# Substitutions in a nanobody designed against an archaeal rhodanese domain-containing protein

A tryptophan, set in a helix near the end of the chain, was the most distinctive residue of the site studied here. The target was a rhodanese domain-containing protein from Archaea, possibly represented by a single domain, and the binder was a nanobody. All structures were computational predictions, and all outcomes came from assessing the modelled interface rather than from measurement.

Target sequence: MIKHWRATLKLLSSLGKSEEFEWSEITVDELFERVNSDQPPLLIDVRSPKEFNEGYGHLPNARSIPVLKIESHLEDLESFKEKEIVTMCPGGGLSLVAVDILEKAGFKDVKSLKGGTDLWHQSGYPTTIPNMDEGE

Starting nanobody sequence: DVQLVESGGGVVQPGGSLRLSCVASGYTVSRLNVGWYRQAPGKEREKVAHIITDGGAYYADSAKGRFTISRDESKNTVYLQMNSLRPEDTAAYYCRAHRSNRYPVYWGQGTLVTVSS

The two are predicted to dock like this:
Amino acid sequence: MIKHWRATLKLLSSLGKSEEFEWSEITVDELFERVNSDQPPLLIDVRSPKEFNEGYGHLPNARSIPVLKIESHLEDLESFKEKEIVTMCPGGGLSLVAVDILEKAGFKDVKSLKGGTDLWHQSGYPTTIPNMDEGE
Amino acid sequence: DVQLVESGGGVVQPGGSLRLSCVASGYTVSRLNVGWYRQAPGKEREKVAHIITDGGAYYADSAKGRFTISRDESKNTVYLQMNSLRPEDTAAYYCRAHRSNRYPVYWGQGTLVTVSS
Repeated sequence: MIKHWRATLKLLSSLGKSEEFEWSEITVDELFERVNSDQPPLLIDVRSPKEFNEGYGHLPNARSIPVLKIESHLEDLESFKEKEIVTMCPGGGLSLVAVDILEKAGFKDVKSLKGGTDLWHQSGYPTTIPNMDEGE
Repeated sequence: DVQLVESGGGVVQPGGSLRLSCVASGYTVSRLNVGWYRQAPGKEREKVAHIITDGGAYYADSAKGRFTISRDESKNTVYLQMNSLRPEDTAAYYCRAHRSNRYPVYWGQGTLVTVSS
């Protein structure tokens, strides 16, 4: 089901209608510059809470909002409707669904992280695990 | 603050080898993600290799098979071993690091590598 949405968006782009339905993606290098800016984006990690808290962890300051829970969090996100938002998942597919949900809810500047959290980690960019202190 | 000092640059002939060192201070290298970047005159800075805290090493296509990045925690140092050097490897080489869980980036001052006959 989730792969269907990604394939549908790619198909529309390949048919020359991309100008009206441009893919709202951001690369890992671009996002690293944006998180180091004066107005960093709101980061929404749509992976499961287990993925968010284990393994390599998550991007620092990211919010854990699984894709199926985004609609129930729209009130919490209201103040960010005009702000830059980046969604992310392991490979960048599921986070495009999150972009669609947020755009339909009136959010103006939403992008998906191309290559996802996996590419971010592989590229050597920061991640954090909730229990990072060595027993302090 | 993390401070990075590169060394080991110089002039070598094509086919030669150099080992660059990046000594970190102010923080343990075992908790840094560290990369080597280079910039040739008139070109954009490009990543050459990086090593993350779990020891995973990653290389640009131009470096694969010739360069090796490694870490010596006892000396708080990251190395770039450069073999089979070519004239197109001539550049200023920079060490870059950030704490594995924080965004701020630290750069060294650079070390010059010249490959010429």

Numbering ran sequentially along each chain, not by an antibody scheme. Each trial altered the baseline, meaning the best design up to that point. Substituted residues always belonged to the binder, and their contact partners to the target.

## 1. Position 98

The first trial changed histidine 98 to tyrosine in CDR3, the third antigen-binding loop. The histidine had hydrogen-bonded to the target's Gly124 backbone and rested against Tyr125 and Pro126. The variant's predicted engagement with the target faded, and the baseline was kept. No reliable pose emerged, perhaps because the longer ring could not fit against this target loop.

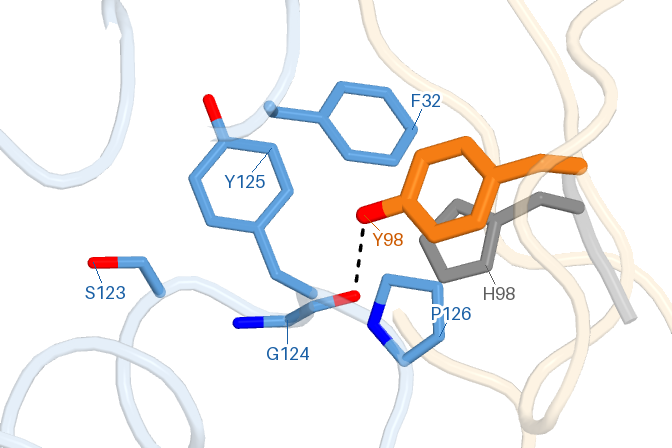
Histidine 98 to tyrosine near Phe32 and Gly124 to Pro126, with the old side chain in gray, the new one in orange and target residues in blue. Each close-up shows one of several predicted models, with close polar atoms joined by dashes; only those that persist from model to model count as bonds in the text.

## 2. Position 103

This trial changed tyrosine 103 to histidine, also in CDR3. The tyrosine had lain among the target's Phe32, Val35, Pro60, Trp120 and Pro126, hydrogen-bonding to the Pro60 backbone. Predicted affinity after the substitution was greatly reduced, so it was discarded. The variant could not be placed with confidence. A smaller, more polar ring probably neither filled this hydrophobic pocket nor reached the backbone.

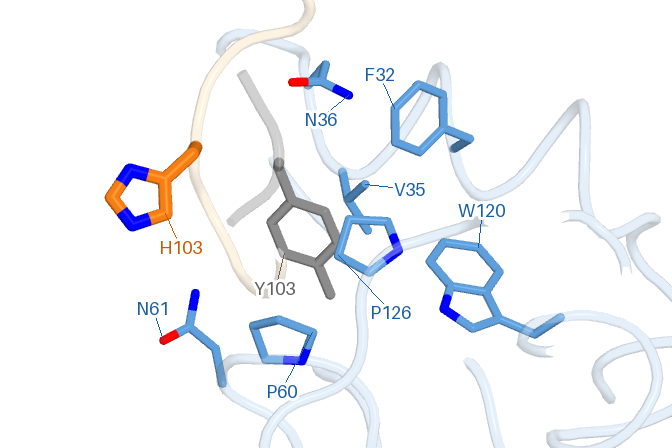
Tyrosine 103 to histidine, laid onto the baseline pose, near Phe32, Val35, Pro60, Trp120 and Pro126.

## 3. Positions 33 and 100

Two substitutions came together: asparagine 33 to glutamine in CDR1 and serine 100 to asparagine in CDR3. Asn33 had touched the target's Gly124 and hydrogen-bonded to its backbone, while Ser100 had made a backbone-to-backbone hydrogen bond with Thr127. Modelled binding went down sharply, and neither was retained. The pose became uncertain. Larger side chains may have disturbed the close approach to the target backbone, but their effects could not be separated.

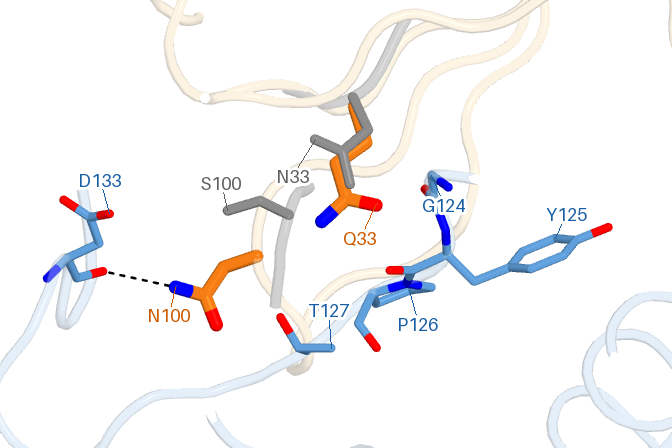
Asparagine 33 to glutamine and serine 100 to asparagine, with Gly124 to Thr127 and Asp133.

## 4. Position 105

Here the substitution was valine 105 to tryptophan, at a CDR3 position that had leaned on the target's helical Phe32. The expected affinity was compromised, and the valine stayed. No dependable arrangement was found, possibly because the bulky indole had too little room beside the helix.

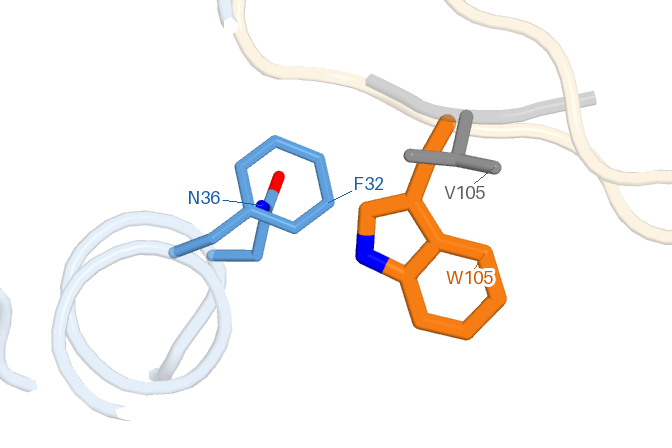
Valine 105 to tryptophan beside Phe32 and Asn36.

## 5. Positions 101 and 102

This trial combined asparagine 101 to aspartate with arginine 102 to aspartate in CDR3. Asn101 had rested on the target's Thr128, whereas Arg102 had only grazed Pro126. The binder's computed hold became much looser, and the pair was dropped. The complex had no well-defined pose. The added negative charge may have been repelled by the target's acidic tail, although neither substitution could be blamed individually.

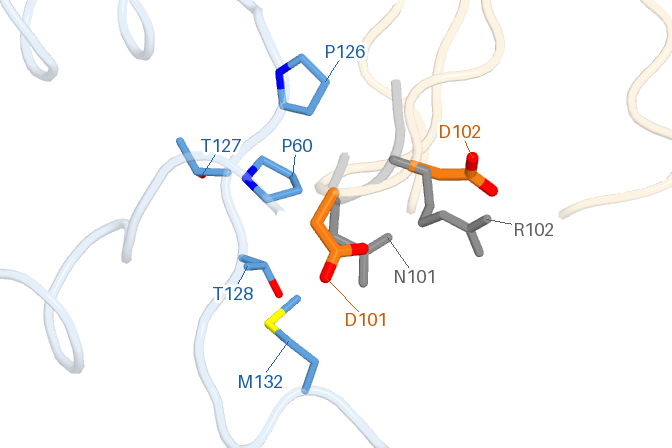
Asparagine 101 and arginine 102 each changed to aspartate, laid onto the baseline pose, near Pro126, Thr127 and Thr128.

## 6. Position 102

The next trial changed arginine 102 to tyrosine, replacing a side chain that had merely brushed the target's Pro126. Engagement was predicted to weaken, leaving the baseline unchanged. The variant's placement was unreliable. So faint a contact did not explain the loss, though the arginine's charge or flexibility may have mattered.

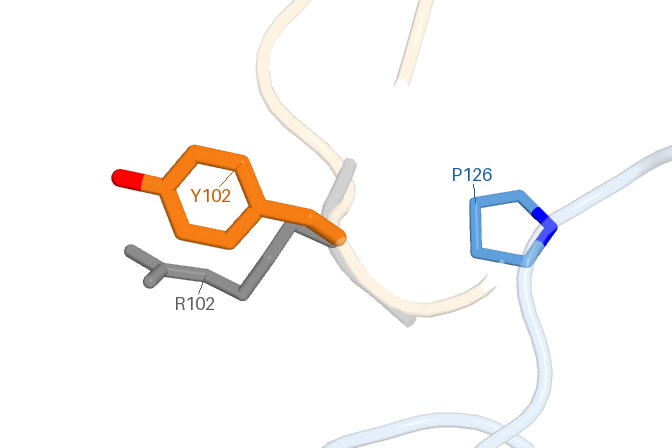
Arginine 102 to tyrosine beside Pro126.

## 7. Position 98

This trial changed histidine 98 to isoleucine, again replacing the residue that had bonded to the target's Gly124 backbone and contacted Tyr125 and Pro126. Predicted affinity improved, and the variant became the baseline. Ile98 gave up the hydrogen bond but kept Tyr125 and Pro126 and also reached Phe32. Elsewhere, the binder's Asn101 lost its contact with Thr128. A compact, branched hydrocarbon apparently suited this hydrophobic patch better than either histidine or tyrosine.

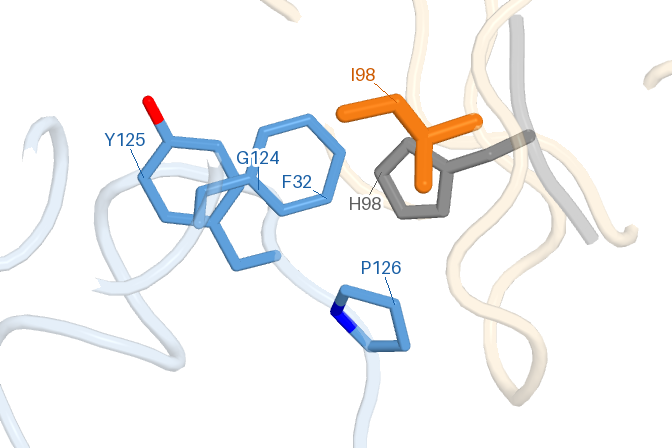
Histidine 98 to isoleucine among Phe32, Gly124, Tyr125 and Pro126.

## 8. Positions 31 and 103

The substitutions were arginine 31 to lysine in CDR1 and tyrosine 103 to isoleucine. In the new baseline, Arg31 had formed a salt bridge with the target's terminal Glu136. Tyr103 had kept its pocket contacts and had also hydrogen-bonded to Asn36 through its own backbone. Binding fell steeply in the prediction, and both were set aside. No credible pose remained. Isoleucine lacked the ring and hydroxyl that probably suited the pocket, but this trial alone could not assign the loss.

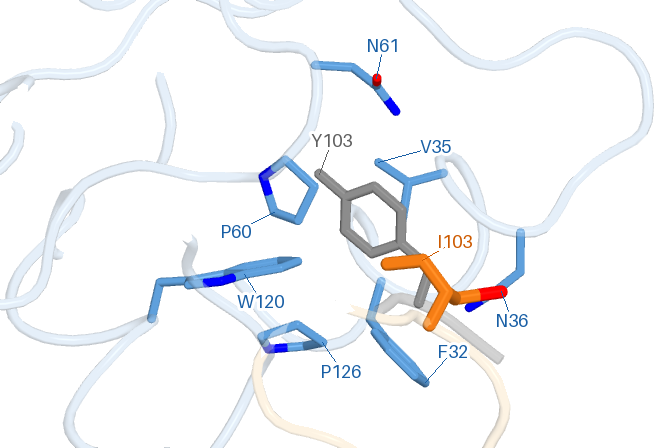
Tyrosine 103 to isoleucine among Phe32, Val35, Asn36, Pro60, Trp120 and Pro126.

## 9. Position 101

This trial changed asparagine 101 to arginine, where the baseline residue had hydrogen-bonded to the target's Glu136. Expected affinity was severely compromised, so the asparagine remained. The model gave no trustworthy orientation. Although a positive charge might seem suited to a glutamate partner, the position may have required a short, neutral side chain.

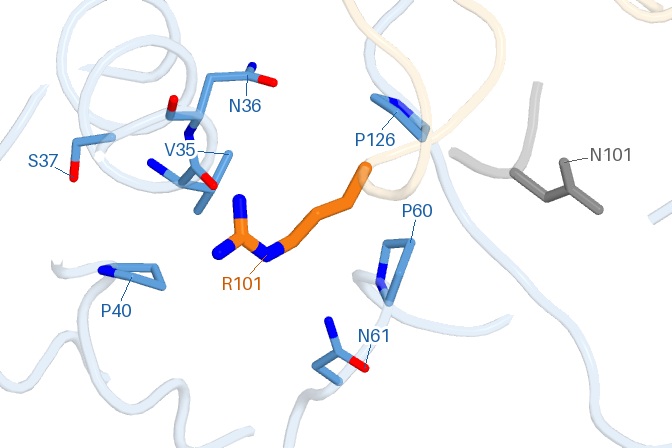
Asparagine 101 to arginine, laid onto the baseline pose, near Val35, Asn36, Pro60, Asn61 and Pro126.

## 10. Position 33

The substitution asparagine 33 to histidine replaced the amide that had sat against the target's Gly124 and bonded to its backbone. The modelled hold was far looser, and the baseline stood. His33 touched Gly124 and Tyr125, but the hydrogen bond disappeared and the nanobody shifted on the target. Asparagine's exact reach probably mattered, which would also fit the earlier variant containing glutamine.

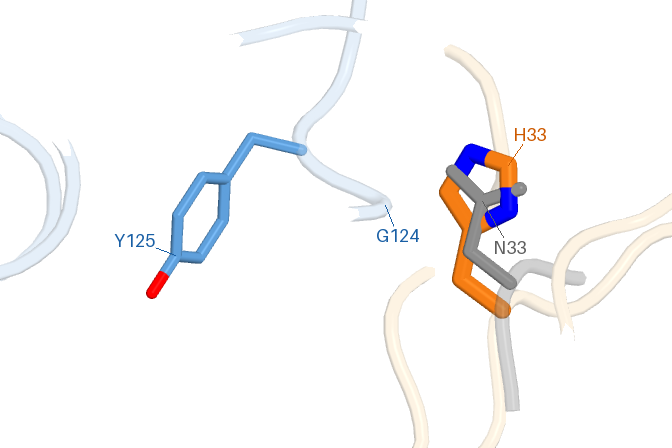
Asparagine 33 to histidine beside Gly124 and Tyr125.

## 11. Positions 99 and 102

This trial paired arginine 99 to serine with arginine 102 to glutamine in CDR3. Arg99 had made only glancing contact with the target's Pro126 and Glu136, while Arg102 had hydrogen-bonded to the Glu136 backbone. Predicted engagement faded greatly, and neither was carried forward. The pose could not be established. Removing both positive charges plausibly weakened attraction to the acidic tail, though each one's share was unknown.

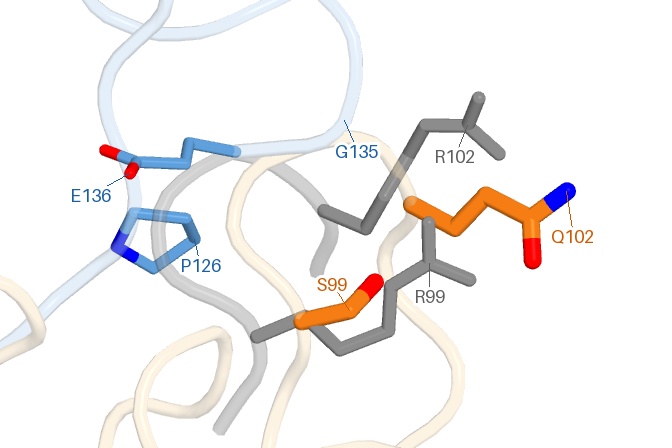
Arginine 99 to serine and arginine 102 to glutamine, with Pro126, Gly135 and Glu136.

## 12. Position 31

Here arginine 31 to lysine was made alone, at the salt bridge with the target's Glu136. Computed affinity was essentially unchanged, and the baseline kept its arginine. Lys31 found no stable partner, and the binder's Tyr103 lost its backbone bond to Asn36. The salt bridge therefore appeared dispensable, which pointed to tyrosine 103 to isoleucine as the main cause of the loss in trial 8.

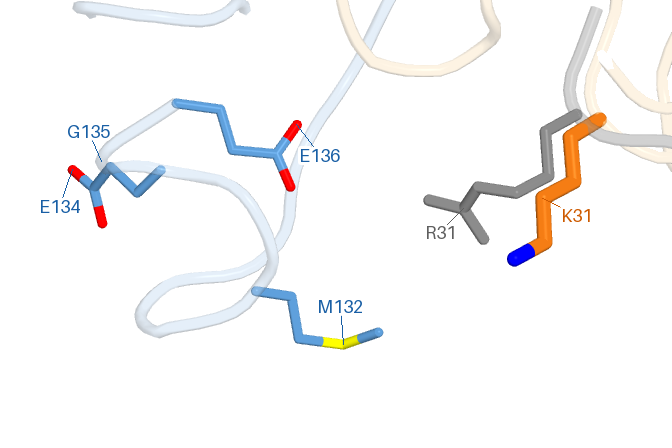
Arginine 31 to lysine near Met132, Glu134, Gly135 and Glu136.

## 13. Position 103

This trial changed tyrosine 103 to alanine, removing the ring that had occupied the target's pocket around Trp120 and the hydroxyl within reach of Pro60. Predicted binding dropped heavily, and the tyrosine was kept. No convincing complex was obtained. A methyl group presumably left the pocket empty, reinforcing the inference from histidine and isoleucine that this residue anchored the interface.

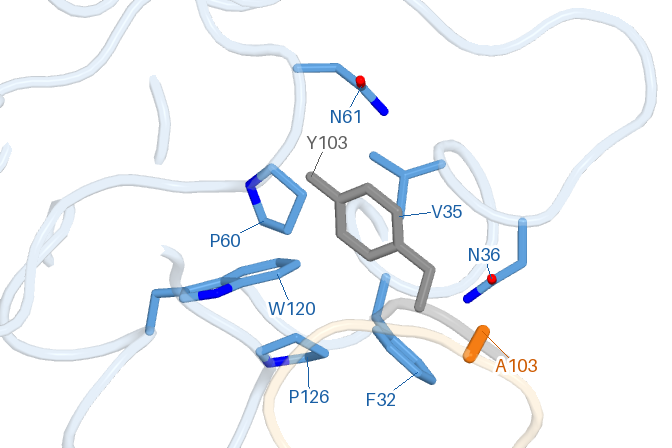
Tyrosine 103 to alanine among Phe32, Val35, Pro60, Trp120 and Pro126.

## 14. Position 102

The substitution arginine 102 to tryptophan replaced the residue that had bonded to the target's Glu136 backbone. Modelled affinity was heavily compromised, and the baseline was retained. The binding geometry was left unresolved. Every variant lacking Arg102 had fared worse, suggesting that a flexible, positively charged donor suited the nearby acidic tail.

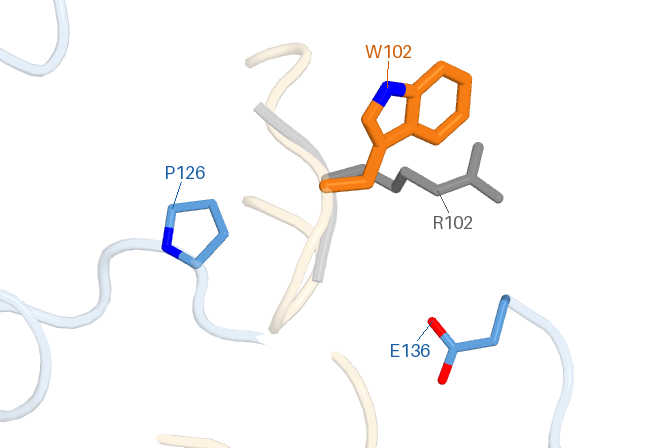
Arginine 102 to tryptophan, laid onto the baseline pose, near Pro126 and Glu136.

## 15. Position 100

This trial made serine 100 to asparagine alone, at the backbone pairing with the target's Thr127. The predicted hold was looser, so the serine stayed. Asn100 preserved the pairing. Elsewhere in the binder, His50 gained a hydrogen bond to the target's Ser123 backbone, while Tyr103 lost its bond to Asn36. The larger side chain may have nudged CDR3, but these contacts did not clearly explain the decline.

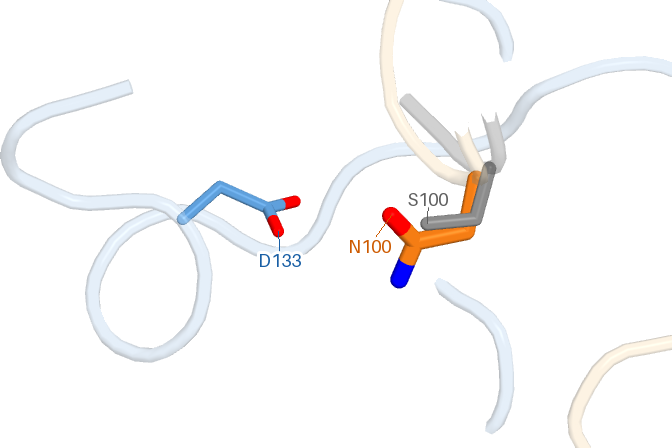
Serine 100 to asparagine near Asp133.

## 16. Positions 99 and 105

The substitutions were arginine 99 to lysine and valine 105 to glutamate. Arg99 had skimmed the target's Pro126 and Glu136, and Val105 had rested on Phe32. Predicted engagement intensified, and both entered the baseline. Lys99 only brushed Pro126, while Glu105 still lay against Phe32, presumably through its methylene groups. The binder's framework Lys47 recovered a hydrogen bond to the target's Ser123 backbone, seen earlier in the starting design. That bond may have helped, but neither substitution could be credited alone.

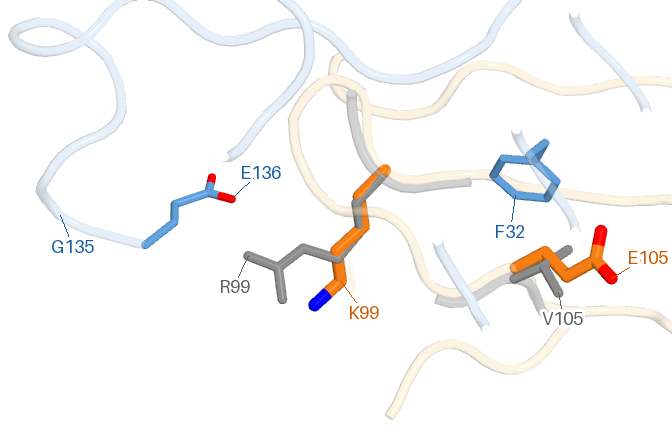
Arginine 99 to lysine and valine 105 to glutamate, with Phe32, Gly135 and Glu136.

## The resulting design and the preferences of the site

The best design carried histidine 98 to isoleucine, arginine 99 to lysine and valine 105 to glutamate. It was predicted to bind far better than the starting nanobody, although its modelled interface was only moderately certain.

Final nanobody sequence: DVQLVESGGGVVQPGGSLRLSCVASGYTVSRLNVGWYRQAPGKEREKVAHIITDGGAYYADSAKGRFTISRDESKNTVYLQMNSLRPEDTAAYYCRAIKSNRYPEYWGQGTLVTVSS

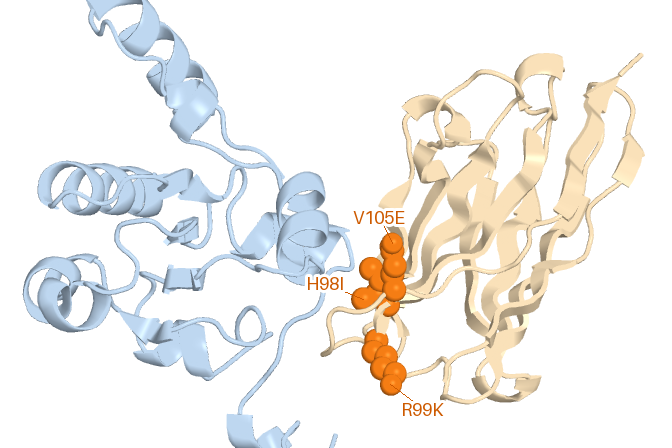
The final complex, with the target in pale blue, the binder in pale orange and side chains that differ from the start as orange spheres.

The predictions favored a hydrophobic centre built on two binder residues. Position 103 called for tyrosine, which in the final model lay against the target's Val35, Pro60, Trp120 and Pro126 and hydrogen-bonded to Pro60 and Asn36. Position 98 did best with a compact aliphatic residue against the target's Phe32, Tyr125 and Pro126.

Around this centre, the models favored short polar residues along the target's backbone, with the binder's Asn33 at Gly124 and Ser100 at Thr127. The binder's Lys47, His50 and Tyr58 also met the target's Gln122 and Ser123, but were never varied. Facing the target's acidic tail, the preferred binder residues were a neutral Asn101, bonded to Asp133 and Glu136, and a positive Arg102. Lysine was tolerated at position 31, and lysine at 99 was favored in combination with glutamate at 105.

The predictions argued against replacing the binder's Tyr103, enlarging positions 33, 100 or 101, placing large aromatic rings at 98, 102 or 105, and stripping positive charge from the part of CDR3 beside the target's tail.